Scientist: The target is a Sphingomonadaceae protein containing a HicB-like antitoxin domain: MTHYIGVVHKDADSSYGIAFPDLPGCFSAGESLAELERNAIEALELFLDGEDVEAFPASDMTDIRAGLPEDDQGAMLMAVPFVRSGGRTVRVNFTVDAATLAAIDAAAKRRKLSRSAFLVSAAHNEMSGAH

The starting antibody Fv, with heavy (HC) and light (LC) chains each numbered sequentially, is: VH: DVQLQESGPSLVKPSQTLSLTCSVTGDSIKIYILSWIRKFPGNRLEYMGFVLQNGLAYYNPSLKSRISITRDTSKNQYYLDLNSVTTEDTATYYCANSNLNYWGQGTLVTVSA VL: DIVLTQSPATLSVTPGNSVSLSCRASQSGIIYVHWYQQKSHESPRLLIKYNSILESGIPSRFSGSGSGTDFTLSINSVETEDFGMYFCQQTYLFTTTFGGGTKLEIK

The predicted pose of the binder on its target:
Amino acid sequence: MTHYIGVVHKDADSSYGIAFPDLPGCFSAGESLAELERNAIEALELFLDGEDVEAFPASDMTDIRAGLPEDDQGAMLMAVPFVRSGGRTVRVNFTVDAATLAAIDAAAKRRKLSRSAFLVSAAHNEMSGAH
Amino acid sequence: DVQLQESGPSLVKPSQTLSLTCSVTGDSIKIYILSWIRKFPGNRLEYMGFVLQNGLAYYNPSLKSRISITRDTSKNQYYLDLNSVTTEDTATYYCANSNLNYWGQGTLVTVSA
Amino acid sequence: DIVLTQSPATLSVTPGNSVSLSCRASQSGIIYVHWYQQKSHESPRLLIKYNSILESGIPSRFSGSGSGTDFTLSINSVETEDFGMYFCQQTYLFTTTFGGGTKLEIK
């Protein structure tokens, strides 16, 4: 579970707003902090839907604070959780000849990956059209 | 998918309020933030501000004293009001979605006596 | 506010050649730059998002790179349909700014 740091803004007489420095253009709002958090979780899911999450690394709260303009140094920060899409891990079985399995294991070892990690990576590459 | 269309007057007199409408058709789920952008003569773009679906709006500080961006979700329409215009507000006005990948066709507004 | 400075203001190129367009940010930090094309009588068209991610439906001859304060849009083997204006854009917190643009024209 990854947390993106949101910068919270509230004017007098306005709702809460939130922006994410690591996800420019991802915004949310709420009438209370509890509503803001729920809406922000949904905003992250919509923003990252169909995106390569590895392209959007999450910065630490300290780095976000350090990078804020002077006028925003007093802003409230909120760590908003993002759960990777991909569901829960399930056990699968498949049948493959021994020579092919040995080649798979050798390739995984060269990349310092487990068999499972290698196979999942290879399947993702094939589904994305990486030929 | 989503289509955005600006509408409003093409000529506004100085000191009046410029009022534009952005109408959204098609898959409106993709419009949860609506932005207004203008292009001046000479091809300079200025981001004017945006509004969230809950009505919270954020404005370019240079316009904050005279701009209002609002919406009517029942009509899928968004509105730009720019008060006290001058000839320097002559521009083509666009509305766009949150990712700025769906844009209206733009509408030229001339401010002239 | 972060000012984006694009250079050159005008770039003349013969179709088939490759070009690079520059966008420089006035300050460093967590900055993501997006690139747009605008042809005469058309609305801006998103090409590259978040420095280097190609927008769906955009030809692969377009690519983006850069970090910190220096960002580049590259067009490999320019085609006649590529001539027009190019803008960079960034958003930091609630503030969005555009660069001044680069005009790409036929040599």
């Amino acid at each position: 579970m990854t947390h993106y740091i949101g910068v919270v803004h509230k004017d007098a007489d306005s709702s809460y707003g939130i922006a994410f420095p690591d996800l420019p253009g991802c915004f949310s709002a709420g009438e209370s902090l509890a509503e803001l958090e729920r809406n922000a979780i949904e905003a992250l899911e919509l923003f990252l839907d169909g995106e390569d999450v590895e392209a959007f690394p999450a910065s630490d709260m300290t780095d976000i604070r350090a990078g804020l303009p002077e006028d925003d140094q007093g802003a409230m920060l909120m760590a908003v959780p993002f759960v990777r899409s991909g569901g829960r891990t399930v056990r699968v079985n498949f049948t493959v000849d021994a020579a092919t399995l040995a080649a798979i294991d050798a390739a995984a070892k060269r990349r310092k990956l487990s068999r499972s990690a290698f196979l999942v990576s290879a399947a993702h590459n094939e589904m994305s059209g990486a030929h | 998918d989503v289509q955005l269309q600006e509408s409003g007057p093409s000529l506004v007199k100085p000191s009046q309020t410029l009022s534009l409408t952005c109408s959204v058709t098609g898959d409106s789920i993709k419009i949860y933030i609506l932005s207004w952008i203008r292009k001046f003569p000479g091809n300079r773009l200025e981001y004017m501000g945006f509004v969230l679906q809950n009505g919270l709006a954020y404005y370019n500080p240079s316009l904050k004293s005279r701009i209002s961006i609002t919406r009517d979700t029942s009509k899928n329409q968004y509105y730009l009001d720019l008060n006290s215009v001058t000839t320097e507000d002559t521009a083509t006005y666009y509305c766009a979605n949150s990712n700025l990948n769906y844009w209206g066709q733009g509408t030229l507004v001339t401010v002239s006596a | 506010d972060i000012v984006l400075t694009q250079s050159p203001a005008t770039l003349s190129v013969t179709p088939g050649n490759s070009v690079s367009l520059s966008c420089r940010a006035s300050q460093s930090g967590i900055i993501y730059v997006h690139w747009y094309q605008q042809k005469s009588h058309e609305s801006p068209r998103l090409l590259i998002k978040y420095n280097s991610i190609l927008e769906s439906g955009i030809p692969s001859r377009f690519s983006g790179s850069g970090s910190g304060t220096d960002f580049t849009l590259s067009i490999n083997s320019v085609e006649t349909e590529d001539f027009g204006m190019y803008f960079c854009q960034q958003t930091y917190l609630f503030t969005t700014t555009f660069g001044g643009g680069t005009k790409l024209e036929i040599k």

Colleague: All structures and binding effects here come from computation, not measurement.

Scientist: Is LC F94L predicted to strengthen or weaken binding?

Colleague: To weaken it. In CDR-L3, Phe94 lies against target His9, Gly17, Ile18, Ala19 and Phe27. Leucine reaches only Phe27, so it is probably too small to cover these strands.

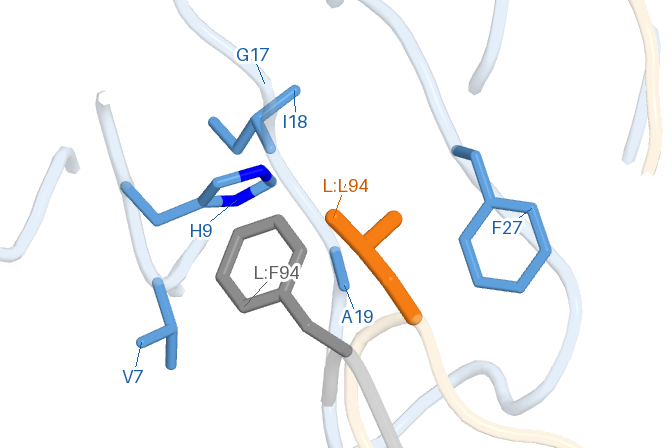
LC F94L, with the old side chain gray, the new one orange, and target residues including His9, Ala19 and Phe27 blue. In every panel, a dashed line is a polar contact in that particular model; some don't hold up in repeat predictions, and the text doesn't count them.

Scientist: HC Y32K would impair recognition of the target. True?

Colleague: Not true; predicted recognition improves, making this the running best. Tyr32 in CDR-H1 has no stable contact, and lysine only grazes target Leu46. LC Leu93 also picks up target Pro69, but these small changes don't clearly explain the gain.

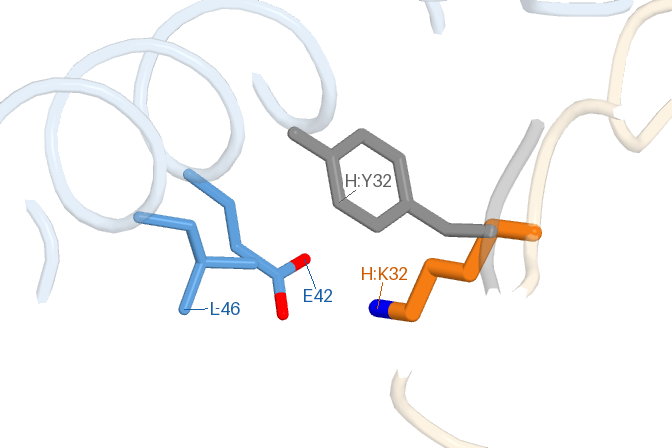
HC Y32K with target Glu42 and Leu46.

Scientist: Is HC Y58E + LC Y32I an improvement over the running best?

Colleague: No, it's a large predicted step backward. In CDR-H2, glutamate loses Tyr58's contact with target His9. In CDR-L1, isoleucine still meets target Pro24, but LC Tyr50 loses its hydrogen bond to that proline's backbone. Either mutation could be responsible.

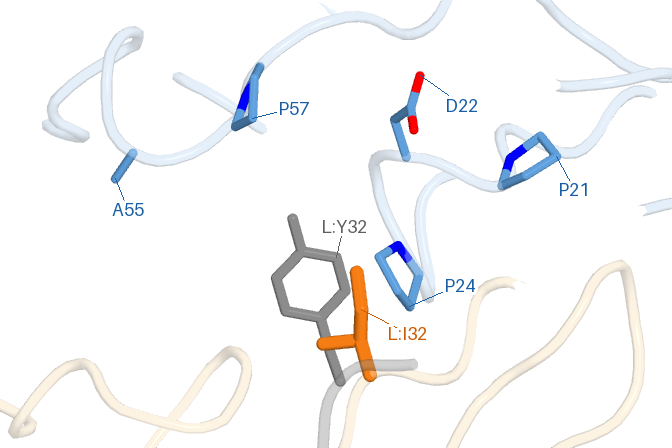
LC Y32I with target Pro21, Asp22 and Pro24.

Scientist: Does HC Q53G + LC L93M raise, lower or preserve binding?

Colleague: It lowers predicted binding. LC Leu93 nestles among target Val7, Pro21, Leu68 and Pro69; methionine keeps only Val7, although LC Tyr32 gains target Asp22. Branched leucine may fit this hydrophobic patch better. HC position 53 makes no lasting contact either way, but glycine could loosen CDR-H2.

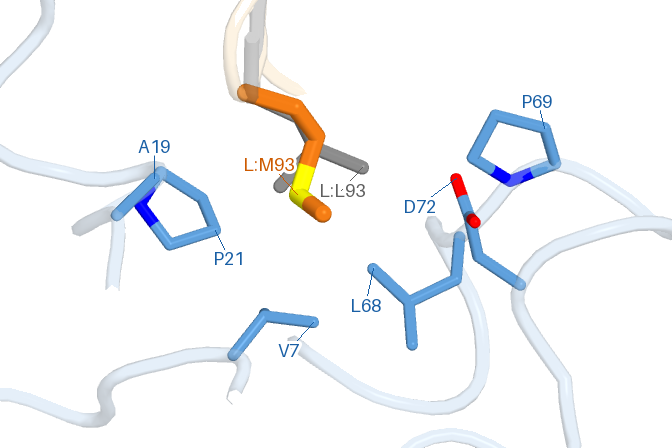
LC L93M with target Val7, Pro21, Leu68 and Pro69.

Scientist: With HC I33K + LC I30F, is binding stronger or weaker?

Colleague: Much weaker, in the prediction. HC Ile33 rests on target Phe27, whereas lysine only brushes it and Gly25, perhaps because charge suits this nonpolar surface poorly. LC Phe30 turns isoleucine's glancing contacts into packing against target Pro21, Ile64 and Gly67. Meanwhile, LC Leu93 trades target Leu68 and Pro69 for Ala19, and HC Leu52 loses target Ala29. This variant cannot separate the two mutations.

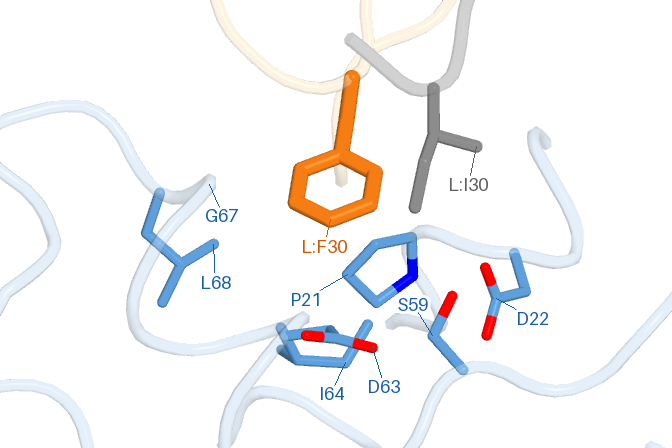
LC I30F with target Pro21, Ile64 and Gly67.

Scientist: Is HC I33Y + HC N54S predicted to strengthen or weaken binding?

Colleague: To strengthen it, so both join the running best. HC Tyr33 keeps target Phe27, adds packing against Gly25 and hydrogen-bonds to that glycine's backbone. This plausibly outweighs the losses in CDR-H2: Ser54 lacks asparagine's hydrogen bond to target Glu31 and only skims Ala29, which HC Leu52 also releases.

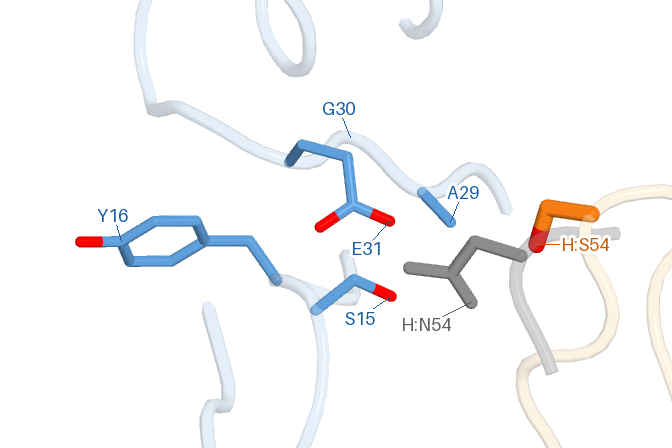
HC N54S with target Ala29 and Glu31.

Scientist: HC L56G + LC I53L would impair recognition. True?

Colleague: True, predicted recognition suffers badly. Glycine removes the CDR-H2 side chain that leans on target Ala29, and LC Leu93 loses target Pro69. LC position 53 has no steady contact before or after, so suspicion falls on the glycine.

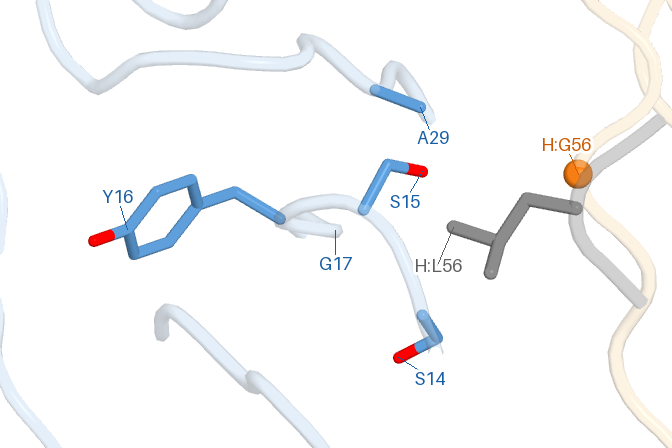
HC L56G with target Ser15, Tyr16 and Ala29.

Scientist: Does HC Y33I + HC L52F improve on the running best?

Colleague: No, it's predicted to be a step backward. HC Phe52 reaches target Phe27, Ser28 and Ala29, where leucine meets only Ser28. However, HC Ile33 gives up tyrosine's packing and hydrogen bond at target Gly25, and HC Leu56 loses Ala29. Those losses may outweigh the added packing.

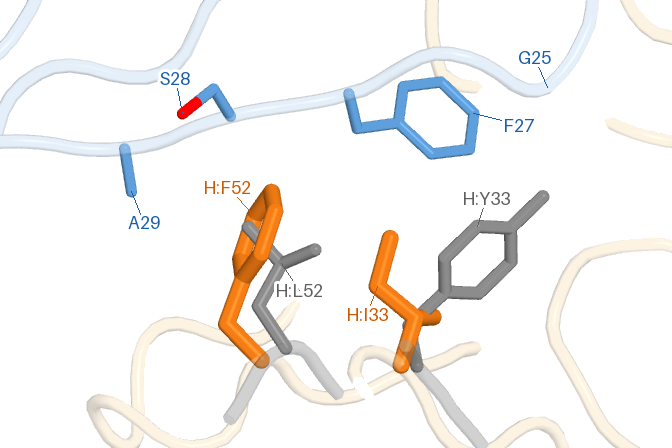
HC Y33I + HC L52F with target Gly25, Phe27, Ser28 and Ala29.

Scientist: Does HC K32Y + HC F50W raise, lower or preserve binding?

Colleague: It sharply lowers computed binding, and the contacts don't explain why. HC Lys32 touches target Leu46; tyrosine adds Glu42 and Ala43, plus hydrogen bonds to Ser28 and the Asn39 backbone. HC Trp50 meets target Phe27 as phenylalanine does, and HC Leu52 regains target Ala29. Undoing the earlier lysine gain or adding tryptophan's bulk could each carry a cost.

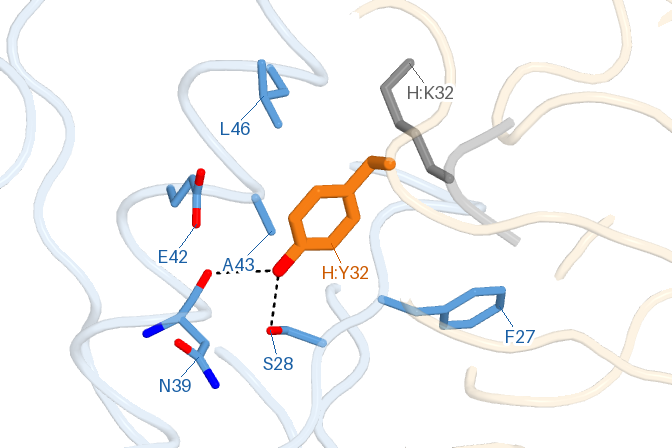
HC K32Y with target Ser28, Asn39, Glu42 and Leu46.

Scientist: Pick the word for binding with HC Y33L + LC Y50D: stronger or weaker?

Colleague: Weaker, by a wide predicted margin. HC Leu33 retains target Phe27 but loses Gly25. In CDR-L2, Tyr50 covers target Pro24, Phe47 and Phe56 and bonds to the Pro24 backbone, while aspartate scarcely reaches Phe56. A short, charged group seems ill suited to that hydrophobic cluster, though both mutations may contribute.

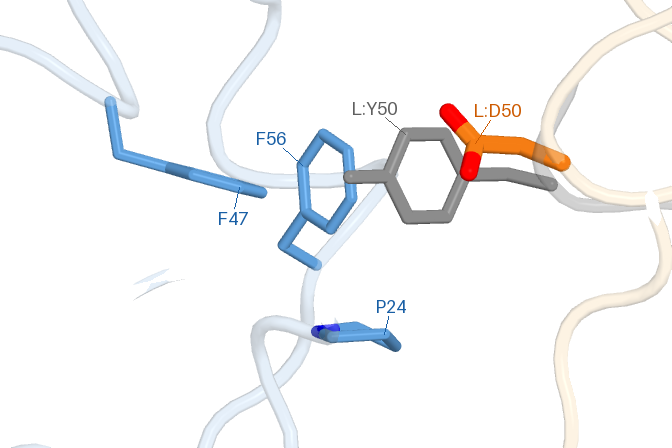
LC Y50D with target Pro24, Phe47 and Phe56.

Scientist: Is LC F94P expected to strengthen or weaken binding?

Colleague: It's expected to weaken it greatly. Proline touches the same strands as phenylalanine, but the pose shifts. Despite some new heavy-chain contacts, HC Tyr33 loses target Phe27, and LC Tyr50 loses target Phe47 and its Pro24 hydrogen bond. Proline's constrained backbone may reshape CDR-L3.

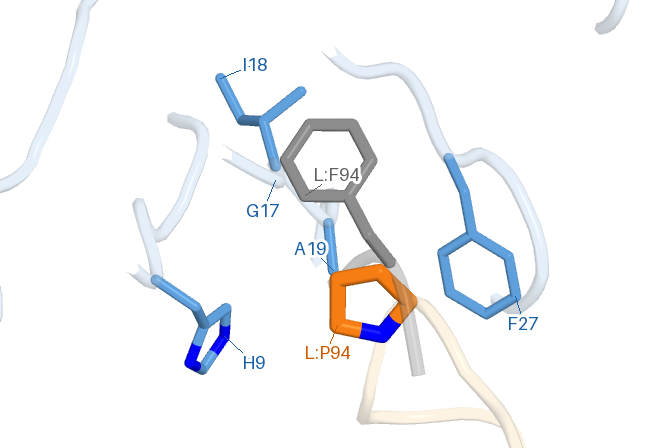
LC F94P with target His9, Ala19 and Phe27, the old binder overlaid on the new pose.

Scientist: HC L52R + LC I30E would impair recognition. True?

Colleague: True, and severely, according to the prediction. Beforehand, HC Leu52 sits against target Ser28, and LC Ile30 grazes target Asp22 and Ser59. The variant cannot be placed reliably, so its contacts are unknown, and blaming either new charge is conjecture.

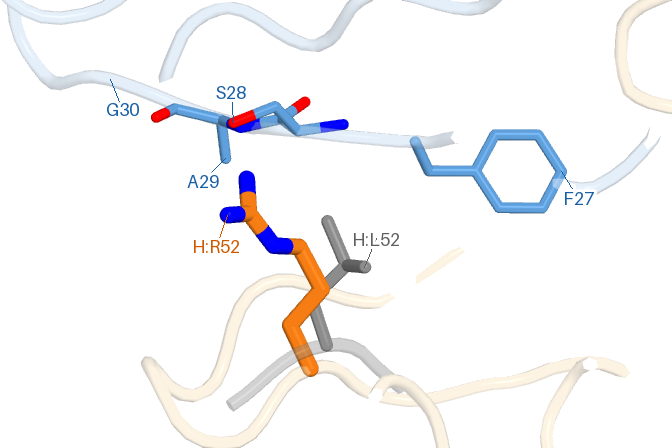
HC L52R with target Phe27, Ser28 and Ala29, the variant overlaid on the earlier design's pose.

Scientist: Is HC L56G alone an improvement over the running best?

Colleague: No, it's a major predicted setback. The contact with target Ala29 disappears again, and LC Leu93 loses target Pro21 and Pro69. This mutation is therefore enough to do the damage, perhaps through lost packing and a floppier loop.

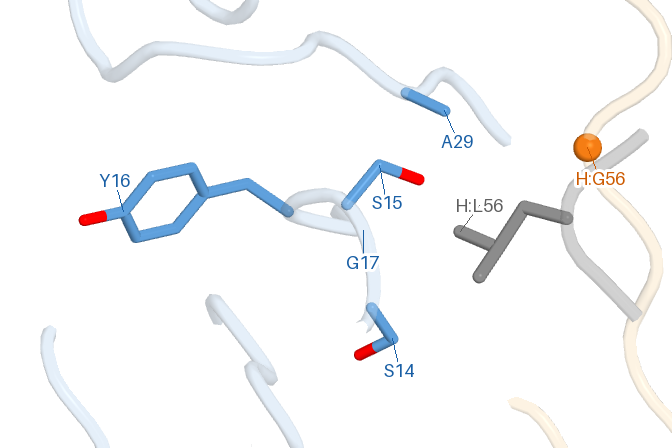
HC L56G with target Tyr16, Gly17 and Ala29.

Scientist: Does LC I30F + LC Y50F raise, lower or preserve binding?

Colleague: It raises predicted binding, and both are kept. Where isoleucine only skims the surface, LC Phe30 settles against target Pro21, Ser59 and Ile64; LC Tyr92 also gains Pro21. LC Phe50 gives up the hydrogen bond but holds target Pro24, Phe47 and Phe56, suggesting that the ring matters more than the hydroxyl. Neither mutation can take sole credit, but HC I33K now looks the likelier culprit in its earlier pairing with LC I30F.

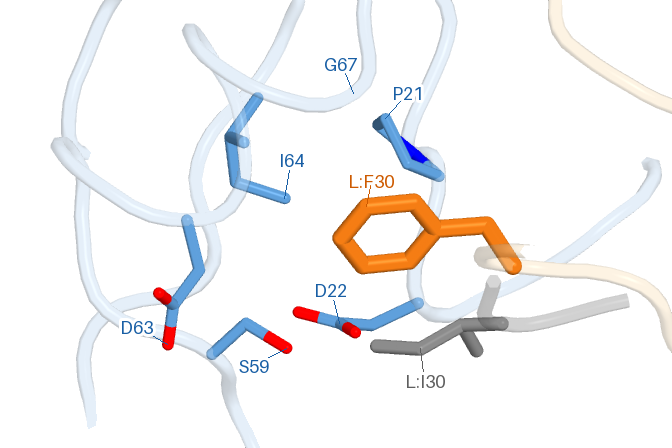
LC I30F with target Pro21, Ser59 and Ile64.

Scientist: Which design is best overall?

Colleague: The one carrying HC Y32K + HC I33Y + HC N54S + LC I30F + LC Y50F. It has a confidently modelled interface and is predicted to bind far better than the start: VH: DVQLQESGPSLVKPSQTLSLTCSVTGDSIKIKYLSWIRKFPGNRLEYMGFVLQSGLAYYNPSLKSRISITRDTSKNQYYLDLNSVTTEDTATYYCANSNLNYWGQGTLVTVSA VL: DIVLTQSPATLSVTPGNSVSLSCRASQSGFIYVHWYQQKSHESPRLLIKFNSILESGIPSRFSGSGSGTDFTLSINSVETEDFGMYFCQQTYLFTTTFGGGTKLEIK

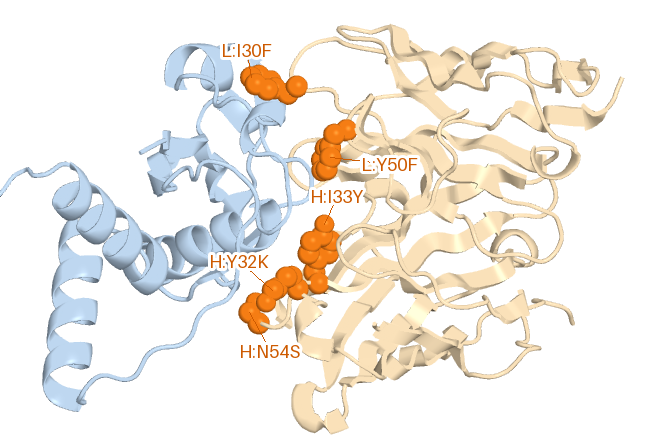
The final complex, with the target pale blue, the binder pale orange and side chains that differ from the start as orange spheres.

Scientist: What does this target want from a binder?

Colleague: The predictions favor aromatic rings around target Phe27: LC Phe94, HC Phe50 and HC Tyr33, which also bonds to the target's Gly25 backbone. They favor a ring at LC 50 for target Pro24, Phe47 and Phe56, and probably another at LC 30 for target Pro21 and Ile64. Leucine suits HC 56, against target Ala29, and LC 93, against target Val7 and Leu68. HC 32 does better as lysine than tyrosine. The best design also retains LC Lys49's salt bridge to target Glu51 and LC Tyr92's hydrogen bond to the target's Gly67 backbone.

The predictions disfavor glycine at HC 56 and leucine or proline at LC 94. Charges at HC 33, 52 and 58 or LC 30 and 50 also look risky, though that evidence comes only from paired mutations.